Design review of a minibinder against a barstar domain protein from Ectothiorhodospira

The surface this binder covers on the Ectothiorhodospira barstar (barnase inhibitor) domain-containing protein is mainly one helix face and the loops on either side. The helix presents mostly polar and aromatic side chains, and each loop offers a phenylalanine. The binder is a helical protein of 93 residues. All structures and effects on binding here are computed, not measured.

Target sequence: MLPEAIVEAVLHGTKPIIEAPLEGELEALMETLQARGLRVVRVDRAPVFDKDTLLHALYQSCGLPAWFGFNWDALADTLGDDEIHEAKSVVLVFGHFSLLRQRSPDTCDTFLDILADATDLPHGWVRQALLLN

Starting binder sequence: MSEEKKEKEANKEKLSEEEFIKIMEVLGKIGEATKDIELMAKAYKIVFDYYGGGPLVEFVELMEEVVEEVKKKHGNAEKQAESLKKLLEEIAQ

Here is the predicted structure of the unmutated complex.
């Protein structure tokens, strides 16, 4: 998927979750989205391959509060809490999402379910999730 | 040791992906044994911060402090803490 198509999908599309191979440079895509005024958060700057690495990467990259309990219920609660980030203000980015899908498919499925629910919340702060490869 | 030598050693290789995965697997076992959420959040943050850059010598020193804290606070996790220590020694070589 070309970076331009991803930018169009983020700006004007209706899909909150976009899973695609990236045909380009991830940092250039992120800079382009940031230049459009979007808050872009790269989650997997280090490898994300299981539940623990996923939850800790989200904690650090999204600046989750100190009371975050590193479990699925805590994640679902925080994604809907507009005291953490403004509603629909954050574009989450994974550059190597296939690592989680391949190494921990059940964790990946649970995360996607939580993420889909969170993007449906009117006060949820995730605008889009870009699950790239 | 001169500042130039410390700087050169501090600019050595970063953690490889394989090393990162091994560390995180051992940290997962420590987390299961200790159930110490605060200590584990500290440990994971150190590994994430240094994977992207920073001196490997500093990383090893900080993680050895985590090993000692686990041994001091969680005697039931001493075996897992020793596994982490051994892995850090291999990385430092």
């Amino acid at each position: 998927m070309l970076p331009e198509a991803i930018v169009e999908a983020v700006l004007h599309g209706t899909k909150p979750i976009i899973e695609a191979p990236l045909e380009g440079e991830l940092e250039a895509l992120m800079e382009t989205l940031q230049a459009r005024g979007l808050r872009v958060v790269r989650v997997d700057r280090a490898p994300v391959f299981d539940k623990d690495t996923l939850l800790h990467a989200l904690y650090q990259s999204c600046g989750l509060p100190a009371w975050f309990g590193f479990n699925w219920d805590a994640l679902a609660d925080t994604l809907g809490d507009d005291e953490i980030h403004e509603a629909k203000s954050v574009v989450l980015v994974f550059g190597h999402f296939s690592l989680l899908r391949q190494r921990s498919p059940d964790t990946c499925d649970t995360f996607l379910d939580i993420l889909a629910d969170a993007t449906d919340l009117p006060h949820g702060w995730v605008r889009q999730a870009l699950l790239l490869n | 040791m001169s500042e130039e030598k410390k700087e050169k050693e501090a600019n050595k290789e970063k953690l490889s992906e394989e090393e990162f995965i091994k560390i995180m697997e051992v940290l997962g076992k420590i987390g299961e044994a200790t159930k110490d959420i605060e200590l584990m959040a500290k440990a994971y943050k150190i590994v994430f911060d240094y994977y992207g850059g920073g001196p490997l010598v500093e990383f090893v020193e900080l993680m050895e402090e985590v090993v000692e804290e686990v041994k001091k606070k969680h005697g039931n996790a001493e075996k897992q803490a020793e596994s982490l220590k051994k892995l850090l020694e291999e990385i430092a070589q």

In the starting model, the binder's second helix lays Glu17, Phe20, Ile21 and Met24 across target Ala46, Pro47, Phe49 and Thr53. On its third helix, Tyr44 and Phe48 cover the target helix around His56, Tyr51 reaches target Ala46 and Pro47, and Ile37 and Ala41 meet target Phe70. Each trial is compared with the parent sequence, the best design up to that point.

Upon mutation of glutamate 17 to alanine and phenylalanine 48 to asparagine, the complex is predicted to form less readily. Ala17 lets go of target Pro47. Asn48 makes hydrogen bonds to target Arg45 and Gln60 but gives up the ring's packing against Ala46, Thr53, His56 and Ala57. That lost nonpolar cover is the likelier cause, though the trial does not separate the mutations.

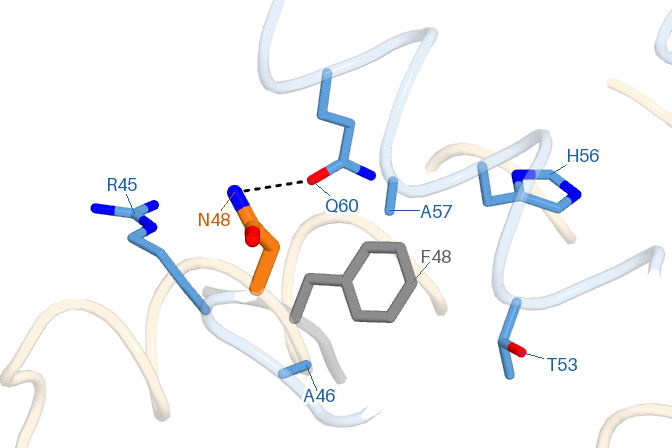
Phenylalanine 48 to asparagine near target Thr53, His56 and Gln60, with the old side chain gray, the new one orange and target residues blue. These views use one predicted model apiece and draw its polar contacts as dashes; a bond that most other predictions lack is treated as absent in the text.

The variant with phenylalanine 20 to glycine and isoleucine 21 to arginine shows much poorer predicted binding. Phe20 spans target Ala46, Pro47 and Phe49, whereas glycine only grazes Pro47. Position 21 moves from target Phe49 to Pro47, and the binder shifts. Glycine may loosen the helix, and a charged arginine may suit this nonpolar loop poorly.

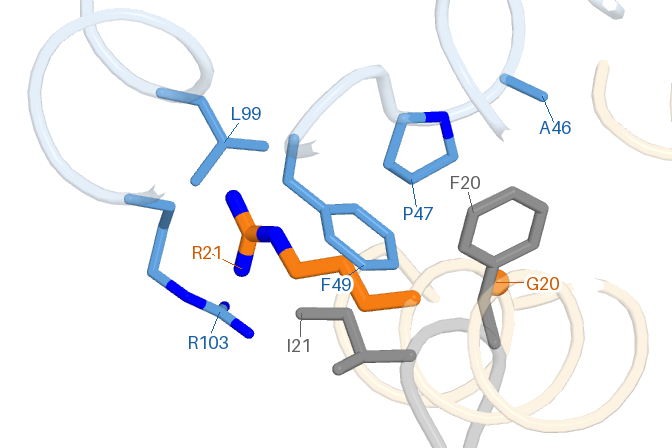
Phenylalanine 20 to glycine and isoleucine 21 to arginine, with target Ala46, Pro47 and Phe49.

The aspartate 49 to valine variant, set against the parent sequence, is modelled as a far weaker binder. Asp49, on the binder's third helix, only brushes target Gln60, yet the variant cannot be placed reliably on the target. The contacts do not explain this, although valine's low preference for helices may contribute.

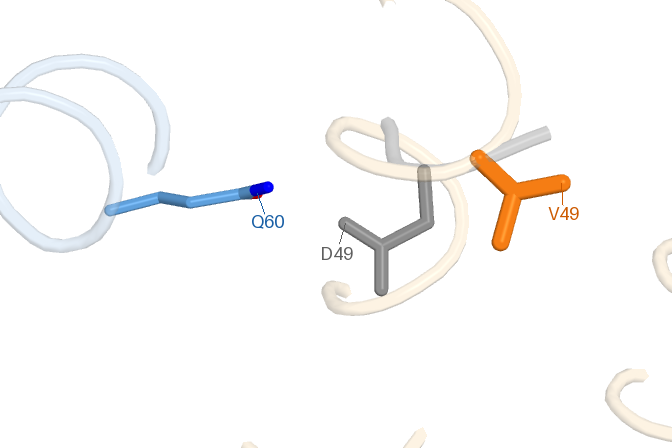
Aspartate 49 to valine, laid onto the parent's pose beside target Gln60.

With glutamate 19 changed to glutamine and methionine 24 to phenylalanine, the complex is expected to form much less readily. Position 19 has no lasting target contact either way. Phe24 keeps target Phe49 and Thr53 and adds Ala46, while binder Phe20 loses Ala46 and Phe49. The two rings, a helical turn apart, may be competing for one patch.

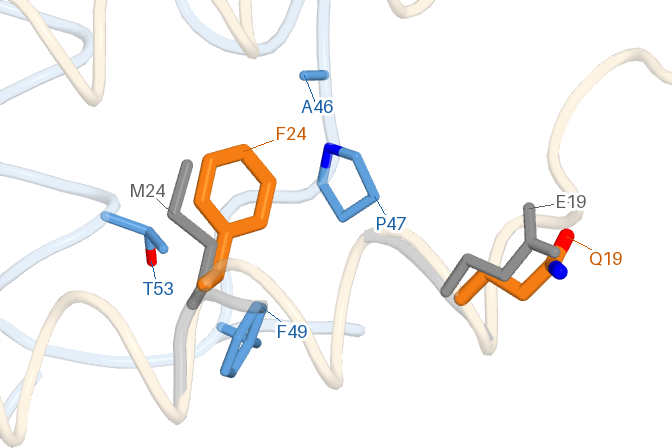
Methionine 24 to phenylalanine and glutamate 19 to glutamine, with target Ala46, Phe49 and Thr53.

The variant carrying phenylalanine 20 to aspartate and isoleucine 37 to glutamate shows far poorer computed binding. Asp20 retains only target Pro47, Glu37 leaves target Phe70, and binder Ile21 slips from Phe49 to Pro47. Both mutations put a carboxylate by nonpolar surface, where shedding water is costly, so either could be responsible.

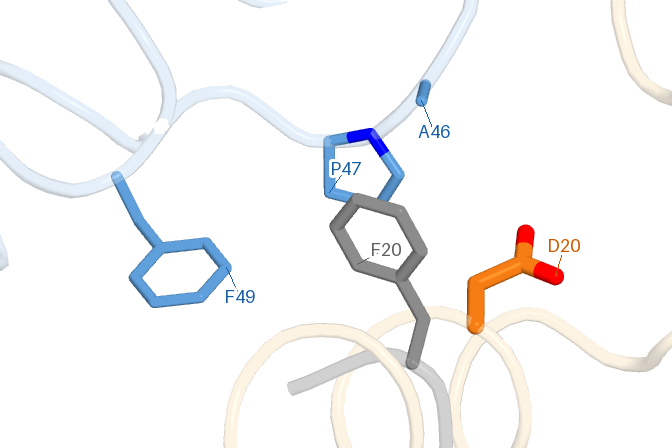
Phenylalanine 20 to aspartate, with target Ala46, Pro47 and Phe49.

Changing phenylalanine 20 to glutamine and isoleucine 21 to tryptophan gives a much weaker predicted binder than the parent sequence. The original pair sits against target Phe49 and its loop, and the variant has no dependable binding position. Added polarity at 20 or added bulk at 21 could disturb that fit.

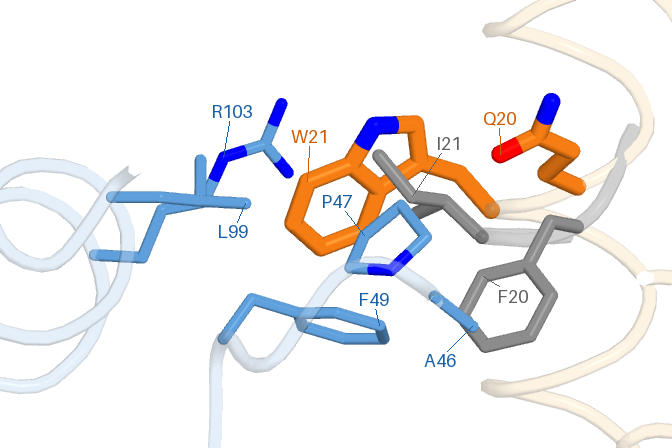
Phenylalanine 20 to glutamine and isoleucine 21 to tryptophan, laid onto the parent's pose near target Pro47 and Phe49.

Upon mutation of tyrosine 44 to phenylalanine and tyrosine 51 to histidine, the modelled complex forms far less readily. In the parent, Tyr44 lies against target Asp52 and His56, and Tyr51 against Ala46 and Pro47. The variant's placement is too uncertain to read contacts from. A smaller, more polar histidine may cover the loop less well, but it is not tested alone.

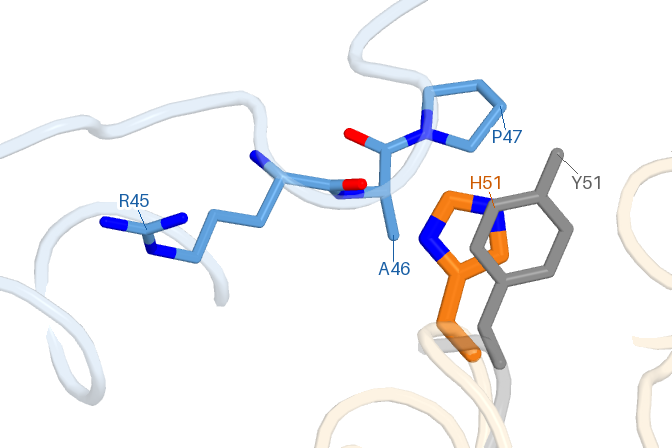
Tyrosine 51 to histidine, laid onto the parent's pose near target Arg45, Ala46 and Pro47.

The variant with glutamate 17 to proline and methionine 24 to glutamine shows much poorer binding in the prediction. The original residues touch target Pro47, Phe49 and Thr53, and the variant settles into no clear arrangement. Proline can distort a helix and glutamine makes a nonpolar contact more polar, so both are plausible causes.

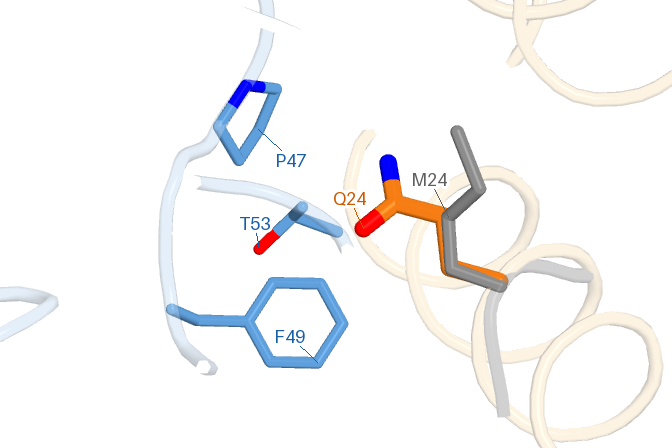
Methionine 24 to glutamine, laid onto the parent's pose near target Pro47, Phe49 and Thr53.

Methionine 40 to leucine together with leucine 87 to valine yields a binder computed to be far weaker than the parent sequence. Position 40 skims target His56 before and after, and position 87, on the fifth helix, makes no stable target contact. The interface offers no explanation, and the binder's own packing may be affected.

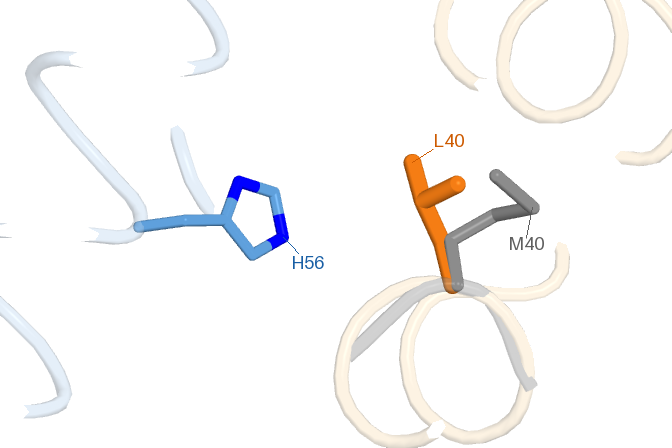
Methionine 40 to leucine, beside target His56.

When glutamate 17 goes to glutamine and alanine 41 to leucine, the complex is predicted to form much less readily. Glu17 rests on target Pro47 and Ala41 on target Phe70 in the parent. The variant gives no trustworthy model of the complex, so it is unclear which mutation does the damage or how.

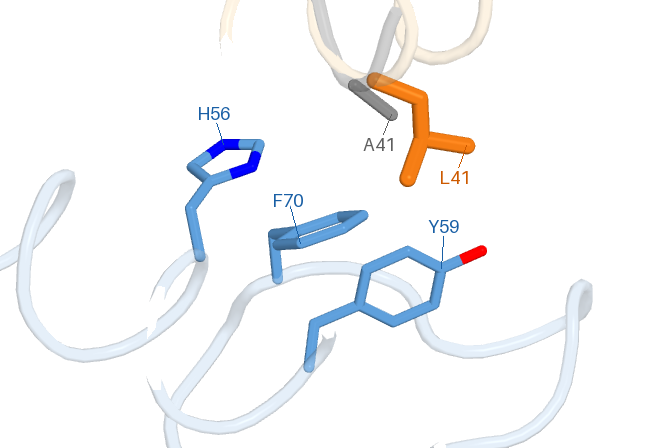
Alanine 41 to leucine, laid onto the parent's pose near target His56, Tyr59 and Phe70.

The variant with glutamate 9 to leucine and isoleucine 37 to glutamine shows better predicted binding. Position 9, on the first helix, has no regular target contact in either form. Gln37 keeps target Phe70 and extends to Gly69, where a neutral amide may suit the exposed backbone. Binder Ile21 also reaches target Arg103, and the Ala41 backbone bonds to target Gln60, while some contacts lapse, including binder Phe20 with target Ala46. Neither mutation can be credited alone, and both enter the parent sequence.

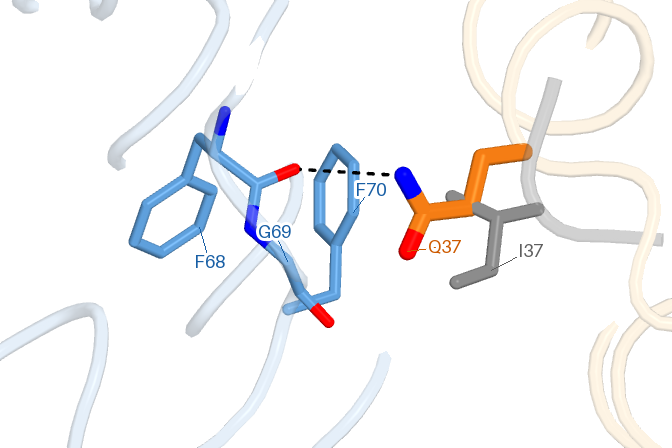
Isoleucine 37 to glutamine, with target Phe68, Gly69 and Phe70.

The aspartate 49 to asparagine variant, set against this new parent, is a roughly equivalent binder in the model. A faint contact with target Arg45 disappears, as does the packing of binder Gln37 against target Phe70. The charge at 49 appears dispensable here, and the mutation is not kept.

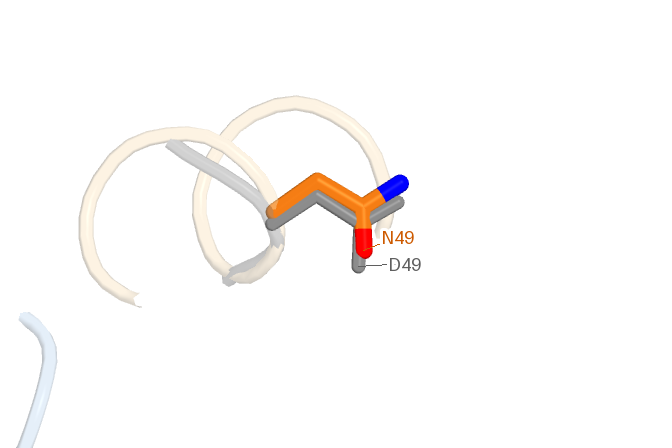
Aspartate 49 to asparagine, with no target residue close enough to draw.

Upon mutation of phenylalanine 20 to alanine, the complex is predicted to form more readily. Ala20 keeps target Pro47 and gives up Phe49. Binder Ile21 and Met24 now also reach Pro47, and Gln37 hydrogen bonds to the backbone of target Gly69, although binder Tyr44 loses target Thr53, and Phe48 and Tyr51 lose contacts with target Arg45. Alanine probably lets its neighbors close in while remaining nonpolar and helix-favoring, a combination that glycine, aspartate and glutamine lack. The mutation joins the parent sequence.

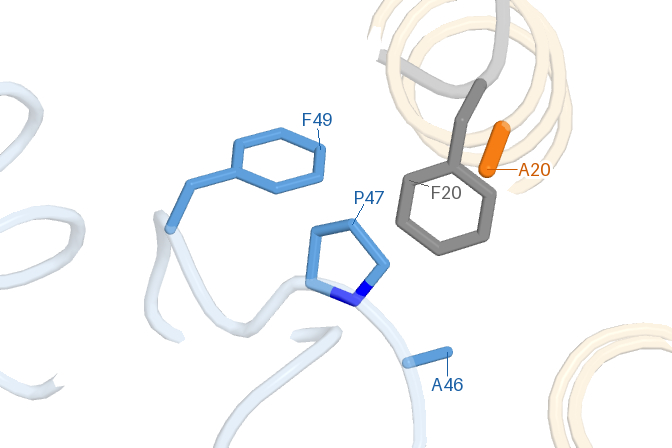
Phenylalanine 20 to alanine, with target Ala46, Pro47 and Phe49.

The variant with methionine 24 to glutamine and methionine 40 to leucine shows essentially unchanged computed binding. Gln24 still lies against target Phe49 and Thr53 and trades packing with Pro47 for a hydrogen bond to its backbone. Leu40 stays at the fringe of target His56. Binder Phe48 gains contacts as Gln37 loses some, and neither mutation is kept. The earlier losses involving these mutations may owe more to their partners, Pro17 and Val87, though the parent has also changed.

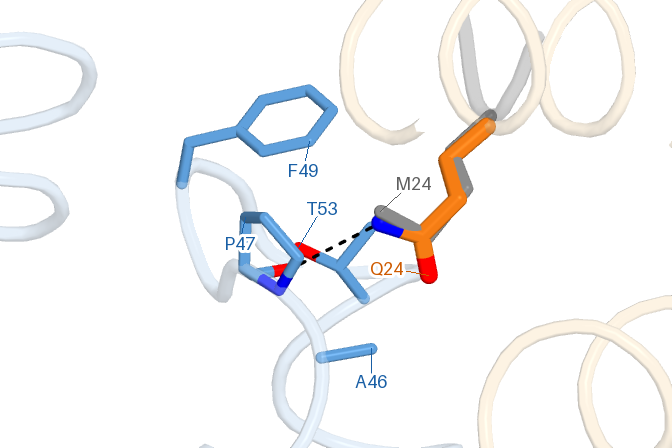
Methionine 24 to glutamine, with target Pro47, Phe49 and Thr53.

The glutamate 25 to alanine variant is expected to bind about as well as the parent sequence. This second-helix position loses its salt bridge to target Arg103 but still touches Phe49. An exposed ion pair competes with water, which may be why it adds little. Glu25 stays.

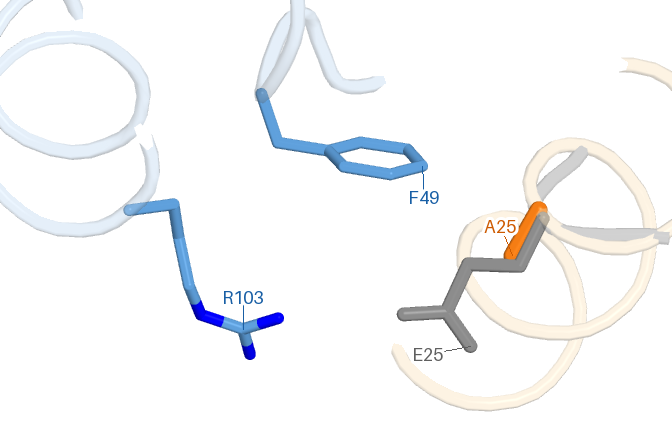
Glutamate 25 to alanine, with target Phe49 and Arg103.

With aspartate 49 changed to glutamate, the modelled complex forms about as readily. In the current parent, Asp49 makes a salt bridge with target Arg45, which the longer glutamate does not maintain. This again suggests that the pairing matters little, and Asp49 is retained.

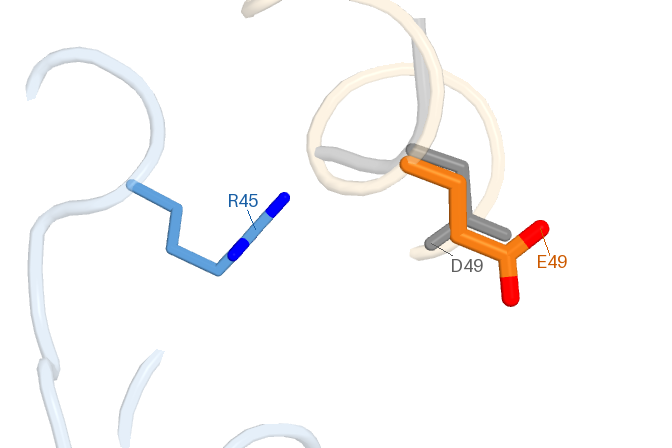
Aspartate 49 to glutamate, beside target Arg45.

The tyrosine 44 to phenylalanine variant shows about the same predicted binding. Either ring rests against target His56, so the hydroxyl seems unnecessary, and the parent keeps Tyr44. This points toward histidine 51 as the cause of the earlier paired loss, with the caution that the parents differ.

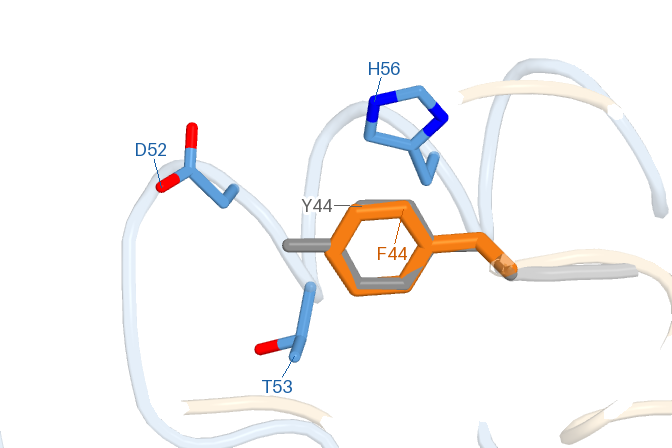
Tyrosine 44 to phenylalanine, with target Asp52, Thr53 and His56.

The alanine 41 to isoleucine variant, set against the parent sequence, is computed to be a comparable binder. Ile41 keeps target Tyr59 and adds Phe70, but the backbone hydrogen bond to Gln60 is lost. Binder Ile21 gains target Leu99 while Gln37 parts from target Gly69. Gains and losses appear to cancel, and the mutation is not carried forward.

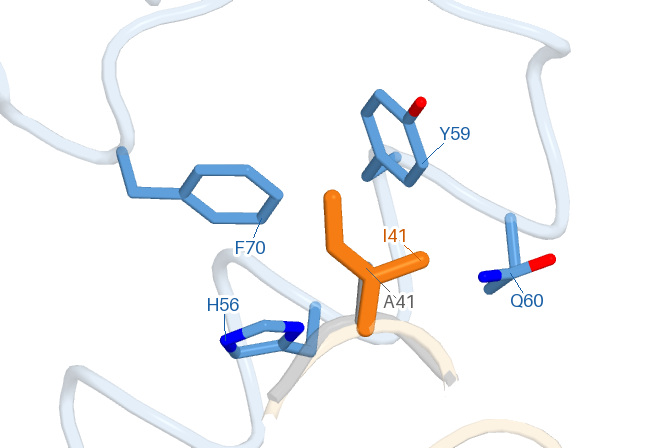
Alanine 41 to isoleucine, with target Tyr59, Gln60 and Phe70.

The best design overall carries glutamate 9 to leucine, phenylalanine 20 to alanine and isoleucine 37 to glutamine. It is predicted to bind far better than the start, and its interface is modelled with confidence.

Final binder sequence: MSEEKKEKLANKEKLSEEEAIKIMEVLGKIGEATKDQELMAKAYKIVFDYYGGGPLVEFVELMEEVVEEVKKKHGNAEKQAESLKKLLEEIAQ

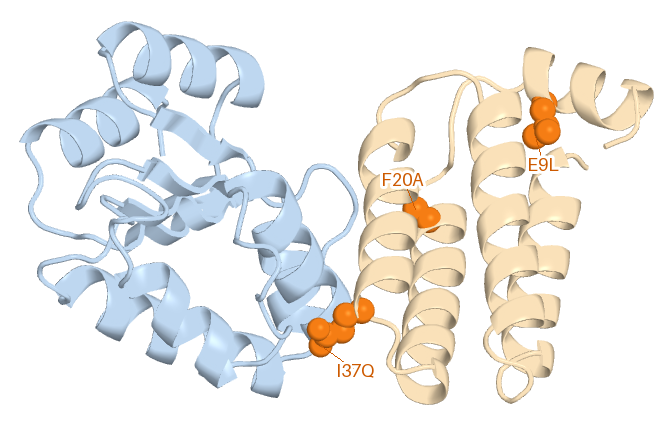
The whole final complex, with the target pale blue, the binder pale orange and side chains that differ from the start as orange spheres.

The predictions favor compact nonpolar side chains over target Pro47 and Phe49: alanine at binder position 20, isoleucine at 21 and methionine at 24, where a flexible glutamine can also be tolerated. Along the target helix and the adjoining loop they favor aromatic cover, with tyrosine or phenylalanine at 44 and, on the evidence of paired mutations, Phe48 and Tyr51. Near target Gly69 and Phe70 they favor a neutral glutamine at 37, introduced only together with Leu9, and accept alanine or isoleucine at 41. The salt bridges from binder positions 25 and 49 each seem optional.

The predictions disfavor valine at 49. The other warnings come from paired mutations and are less certain: charged residues at 20, 21 or 37, glycine or glutamine at 20, proline at 17, large rings at 21 or 24, leucine at 41, valine at 87, and smaller polar replacements for the rings at 48 and 51.